The target is an ASCH domain-containing protein.

Target sequence, possibly one domain of the full protein: MVAYSFHEQFADAITSGTKSQTVRVYRRRNPRIGEKLQLFTNLRRRTCRKLLVKDTICTLVDEIEIEISSAISAKIASIVINGIPLSKKEIDDFAHADGFKNGPLGWTAVHAMGSFFKRHHGFGTFHGVVIHWRLSEPLEAAE

Starting antibody Fv, numbered sequentially along each chain: VH: QVQLQQSRAELARPGASVKMSCKASGYTFTNYEMQWVKQRPGQALEWIGYIRILYGLTKNNQKFKDKATLTADKSSSTAYMQLSSLTSDDSAVYYCARDHHALDYWGQGTTLTVSS VL: DIVLTQSPAILSVTPGDSVSLSCRASQSVYKALHWYQQRSHESPRLLITYAYLLASGIPSRFSGNGSGTDFTLNINSVETEDFGMYFCQQVGLDPTTFGGGTKLEIK

Structure prediction before any mutation:
């Protein structure tokens, strides 16, 4: 079982199901497909809060490279998933899937992602993984 | 209602190529992967590969690396598989299946017969 | 590649019987194993995900268990619509692979 902590800005997207992936550096080991994940805010703090009531299952682990080309604009120059570069449109789709949102005055989800990654990882090339999940269901008929 | 409608049965000669289609309806096509699977009588199902529609990313089983080419057209919600350099071993039923953490919806299959 | 060995190859039963179908992996796939049903002349249908999670719309007489290399699909009180082929699929290691299947047939 692997635990991940999230910034509060992602809590609503995770609980609503619009965010079901996270970009991470390597740990000692990545989660296995089928392994339970625990998703929190404020992990290891008094205000620690579990984000999902039902168990969360790791469904996929992708390799990712993200290049941030400017310290000032925090511009995402490229995203490469499993060795395949994303187009400009696909980078925008990725940013939305990762829980970033468009903002005012032409601020885009891609700008928000670039700023977030520069702040947490610095500019240059980030190497890591994308961990994907789904909610688990009880052993009973659904629908 | 999720539905995957595959193209009609194919009859081909050895050495030819065929291109099969899988038209999706009842869901947002770009939110899911499309998987392709080969079924021959008396043998286990074989995974051919997938296409992750959102990113246009493909991954093939190494066995099918030079055999199968996977593409998709987002505007028509249609996935395609092209099989090249056909041999009698390529005679099978081919399925497309939507991948939402597992293969939860399958097409009806396209039968390919390769005969000399 | 991970080999999935299903047993028995054929299982003949009377409606109302309870049965267990086996799937054994050549190396651990943890819980990354799915089960499918295929009736004659039909496409496969998803039954169980991740060893034990019942798929949407599947009757509760179906259940799954196992982890690592040994997995079981259980059918409590087989109904006439349950006859057909059953396949396991591992998704834990690349490439994903399928078992050879178990045919469930009427005695």

All structures and binding outcomes here are computational predictions rather than measurements.

The first variant carries heavy A102G, in CDR-H3, and is a better predicted binder than the start. Neither alanine nor glycine holds a steady contact with the target, but the antibody settles into a different pose. The heavy Thr28 backbone now hydrogen bonds to target Glu140, heavy Tyr55 hydrogen bonds to target Gln21, and heavy Lys74 forms a salt bridge with target Asp93. In exchange, heavy Tyr55 leaves target Glu90, heavy His101 leaves target Thr59, and light Thr49 loses its hydrogen bond to target Arg134. The benefit is probably indirect, with glycine giving the loop more freedom. This becomes the best design so far.

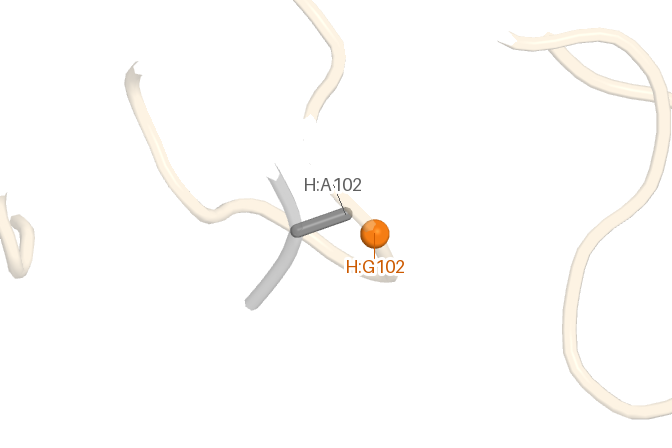
Heavy A102G, with the old side chain in gray and the new in orange; target residues, blue in these close-ups, are too distant to be drawn here. The close-ups each come from a single predicted structure, whose polar contacts are dashed; the description keeps to bonds found in a majority of the models.

With heavy N31K/Y55R, computed binding goes down sharply. Heavy Asn31, in CDR-H1, only grazes target Arg134, Leu139 and Glu140, whereas heavy Tyr55, in CDR-H2, rests on target Phe94 as well as bonding to Gln21. The variant has no reliable pose, so its new contacts cannot be read. Losing the ring against Phe94 is a plausible cause, but this pair cannot separate the two replacements.

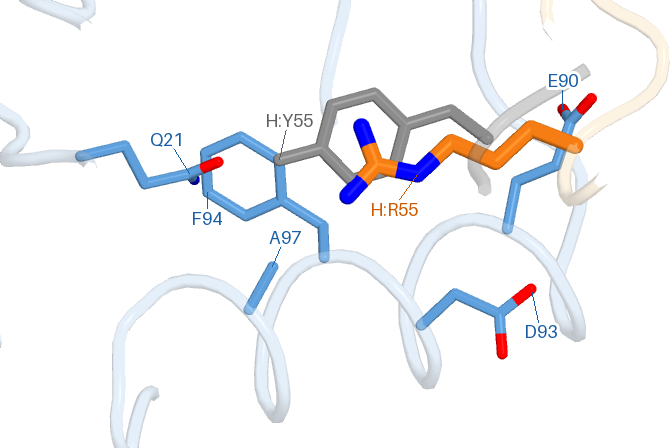
Heavy Y55R beside target Gln21, Glu90, Asp93 and Phe94.

Heavy L57Q comes out behind in the prediction. This CDR-H2 leucine lies against target Ile81 and Ile84. Glutamine keeps Ile81 and adds a hydrogen bond to its backbone, but lets go of Ile84, and the bond from heavy Thr28 to target Glu140 also disappears. A polar amide seems a poor trade for nonpolar cover over two isoleucines, so leucine stays.

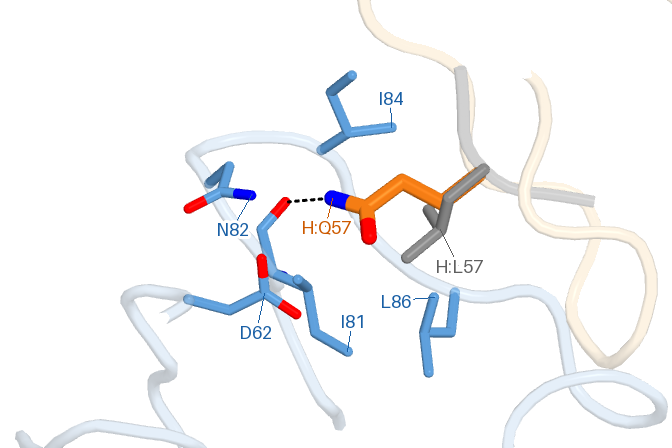
Heavy L57Q near target Ile81 and Ile84.

Heavy Y55R/H101Y is predicted to impair binding severely. Besides removing the heavy Tyr55 ring, it changes heavy His101 in CDR-H3, which lies along target Arg134 and hydrogen bonds to the backbone of Arg134 and Leu135. Again no dependable pose emerges. Suspicion falls on Y55R, which both paired variants share, although neither isolates it.

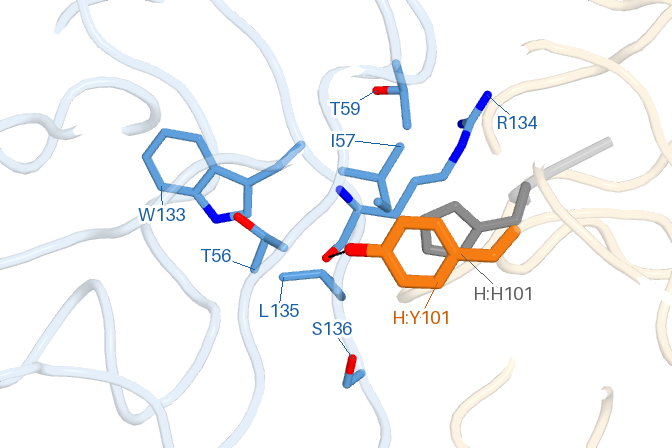
Heavy H101Y with target Thr59, Arg134, Leu135 and Ser136.

Heavy Y55W gives a poorer predicted binder. Tryptophan keeps the contact with target Phe94 and spreads over Gln21, Asp93, Ala97 and His132, but the hydrogen bond to Gln21 is gone. Touching more of the target is evidently not enough, and the site may prefer tyrosine's smaller ring and hydroxyl.

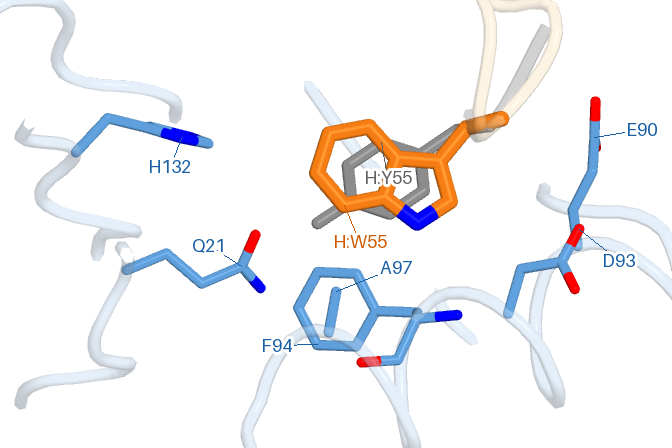
Heavy Y55W among target Gln21, Asp93, Phe94, Ala97 and His132.

Heavy R52F/Y55M falls far behind in the prediction. Heavy Arg52, in CDR-H2, forms a salt bridge with target Asp62 in the starting design, though in the best design so far it only brushes target Leu60 and His132. Phenylalanine removes that charge, while methionine takes away the ring and hydroxyl of heavy Tyr55. The model cannot place this variant with confidence, and either replacement could be responsible.

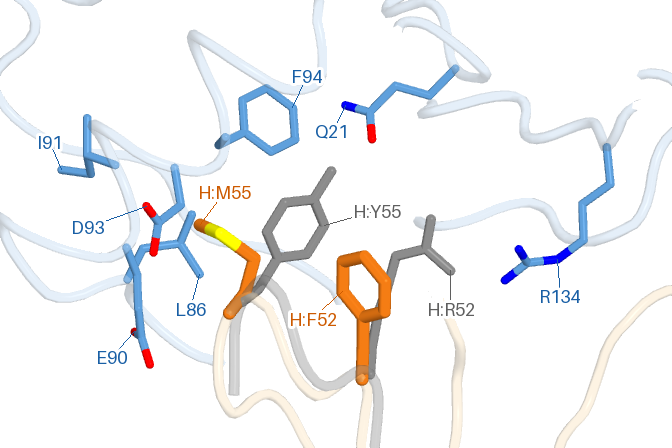
Heavy R52F/Y55M laid onto the earlier design's pose, with target Gln21, Leu86, Phe94 and Arg134.

Heavy H101Y on its own leaves computed binding about unchanged. Tyrosine keeps the contact and backbone hydrogen bond with target Arg134, adds a hydrogen bond to Thr56, and reaches Ile57, Thr59 and Ser136. It gives up histidine's bond to the target Leu135 backbone, and the gains and loss may roughly cancel. The best design so far still carries only heavy A102G.

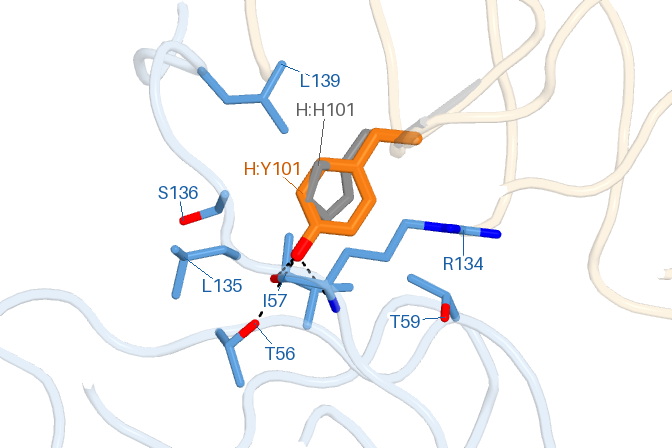
Heavy H101Y alongside target Thr56, Ile57, Thr59, Arg134 and Ser136.

Heavy Y32Q/Y55D is expected to hurt badly. Heavy Tyr32, in CDR-H1, hydrogen bonds to target Glu140 and the backbone of Leu139, which the shorter glutamine may not reach. Aspartate at heavy 55 would put a negative charge near target Glu90 and Asp93, with no ring to cover Phe94. Both explanations remain inferences, since the replacements come together and the variant finds no convincing pose.

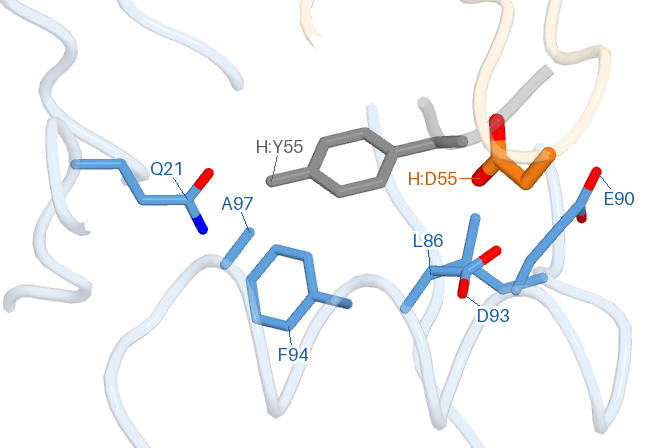
Heavy Y55D laid onto the earlier design's pose, near target Glu90, Asp93 and Phe94.

With heavy L57M/H100R, computed binding goes up. Methionine covers target Ile81 and Ile84 as leucine does, preserving the nonpolar contact that glutamine partly loses. In CDR-H3, heavy His100 sits against target Arg134 and Pro138, while the longer arginine hydrogen bonds to target Ser20 and lies against Leu135.

The surrounding contacts rearrange too. Heavy Tyr55 regains target Glu90, and light Tyr50 picks up target Ile33 and Thr59. Hydrogen bonds are lost from heavy Thr28 to target Glu140, heavy Tyr55 to target Gln21, and heavy His101 to the target Arg134 backbone. Neither replacement can be credited alone, and both join A102G in the best design so far.

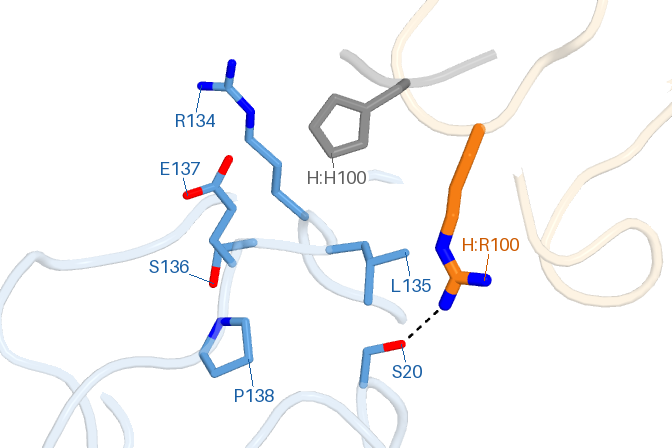
Heavy H100R with target Ser20, Arg134, Leu135 and Pro138.

Light G92F, in CDR-L3, makes a much poorer predicted binder. The glycine has no steady target contact and the variant has no trustworthy pose, so contacts do not explain the result. A bulky ring may crowd the space near target Arg32 and Ile33, or the loop may need glycine's flexibility.

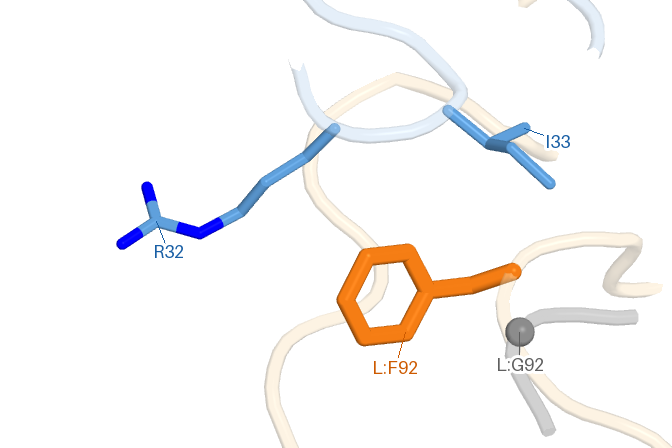
Light G92F near target Arg32 and Ile33.

Heavy Y55R, now by itself, is predicted to impair binding greatly. Tyrosine at this stage lies across target Leu86, Glu90, Asp93 and Phe94, and with arginine the complex cannot be modelled reliably. The two acidic neighbours might seem to invite a positive charge, but the patch apparently needs a ring against its leucine and phenylalanine. This replacement could be enough to account for both earlier pairs containing it.

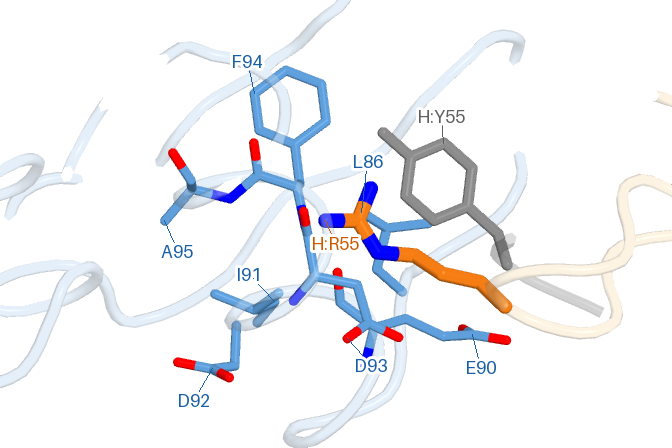
Heavy Y55R laid onto the earlier design's pose, with target Leu86, Glu90, Asp93 and Phe94.

Heavy H101Y, made on the design carrying heavy Met57 and Arg100, comes out ahead in the prediction. Histidine here touches target Arg134 and Leu135 and hydrogen bonds to the Leu135 backbone. Tyrosine keeps that bond and the Arg134 contact, and its side-chain packing extends to target Thr59 in place of Leu135. Earlier, the same replacement cost the Leu135 bond and brought no net gain, so its value seems to depend on the surrounding residues and pose. It is carried forward.

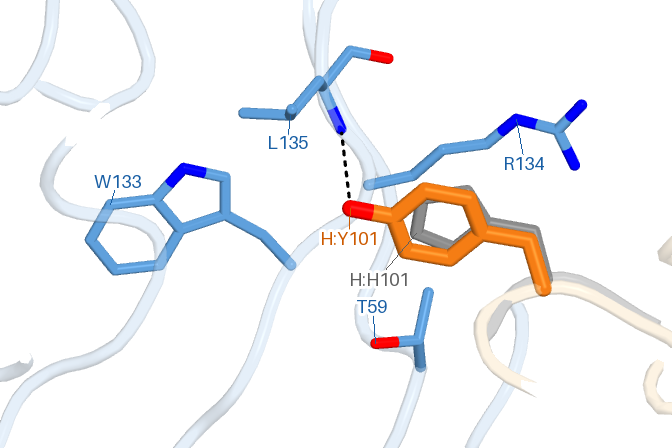
Heavy H101Y with target Thr59, Arg134 and Leu135.

Heavy L54A, in CDR-H2, lowers computed binding. Leucine rests against target Asp93, while alanine scarcely reaches Glu90. Further away, heavy Tyr101 loses its bond to the target Leu135 backbone, and light Leu53 slides from target Arg134 to Ser136. Leucine's bulk probably helps seat the antibody against this helix, so it is retained.

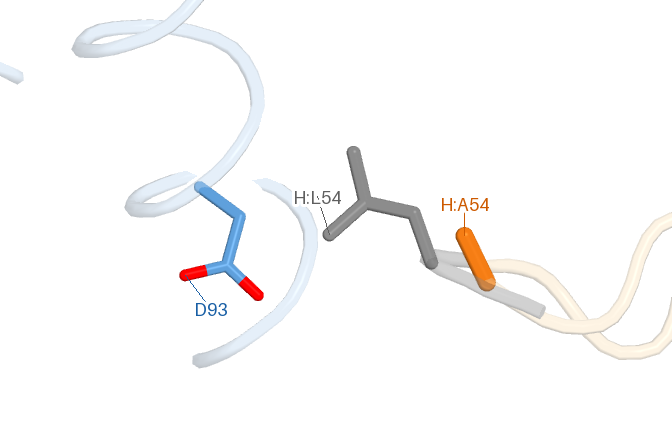
Heavy L54A next to target Asp93.

Light Y50E, in CDR-L2, is expected to hurt binding substantially. Tyrosine spans target Ile33, Ile57 and Thr59. Glutamate keeps only Ile57 of these and forms a salt bridge with target Arg134. The new charge pair apparently cannot repay the loss of a broad ring over a largely nonpolar surface.

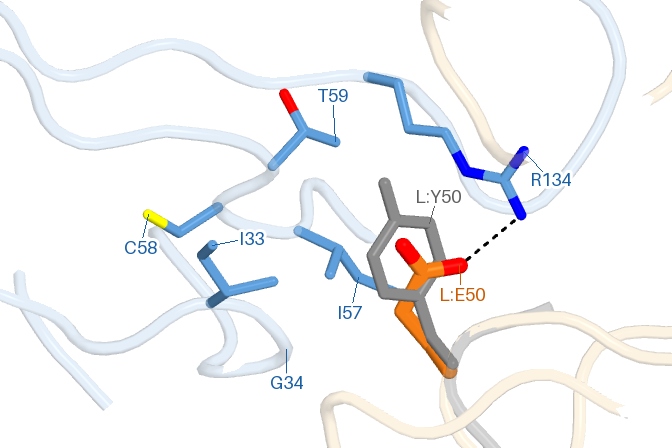
Light Y50E among target Ile33, Ile57, Thr59 and Arg134.

The best design overall carries heavy L57M/H100R/H101Y/A102G. It is a far better predicted binder than the start, and its interface is modelled with confidence.

Final sequence: VH: QVQLQQSRAELARPGASVKMSCKASGYTFTNYEMQWVKQRPGQALEWIGYIRILYGMTKNNQKFKDKATLTADKSSSTAYMQLSSLTSDDSAVYYCARDRYGLDYWGQGTTLTVSS VL: DIVLTQSPAILSVTPGDSVSLSCRASQSVYKALHWYQQRSHESPRLLITYAYLLASGIPSRFSGNGSGTDFTLNINSVETEDFGMYFCQQVGLDPTTFGGGTKLEIK

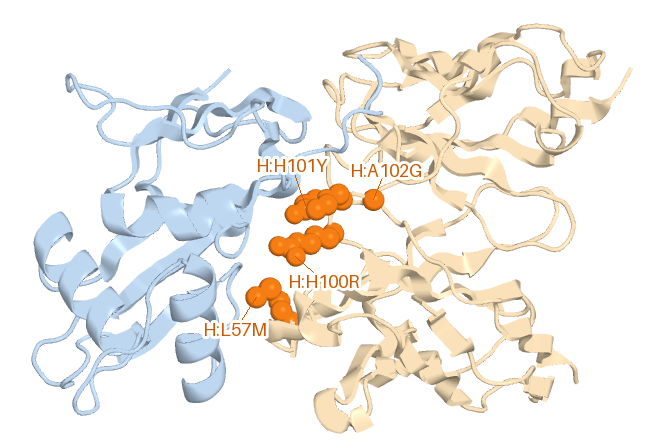
The final complex, with the target in pale blue, the binder in pale orange and the side chains that differ from the start as orange spheres.

Against this target, the predictions favor aromatic and nonpolar cover, supported by a few polar contacts. In CDR-H2, that means tyrosine at heavy 55 over target Ile81, Leu86, Glu90 and Phe94, leucine at heavy 54 against target Asp93, and methionine or leucine at heavy 57 over target Ile81 and Ile84. Heavy Arg52 pairs with target Asp62, though its contribution is never isolated. In CDR-H3, the favored combination is Arg100 reaching target Ser20, Tyr101 against target Thr59 and Arg134, and glycine at 102.

On the light chain, the predictions favor Tyr50 across target Ile33, Ile57 and Thr59, with glycine kept at 92. Light Tyr30 and Ala32 meet the target from Arg32 to Glu35, and light Leu53 meets Arg134, but alternatives there are untested. The changes to avoid are charged replacements for heavy Tyr55 or light Tyr50, even beside an opposite charge, along with tryptophan at heavy 55, a polar amide at heavy 57, a shortened side chain at heavy 54 and a bulky ring at light 92.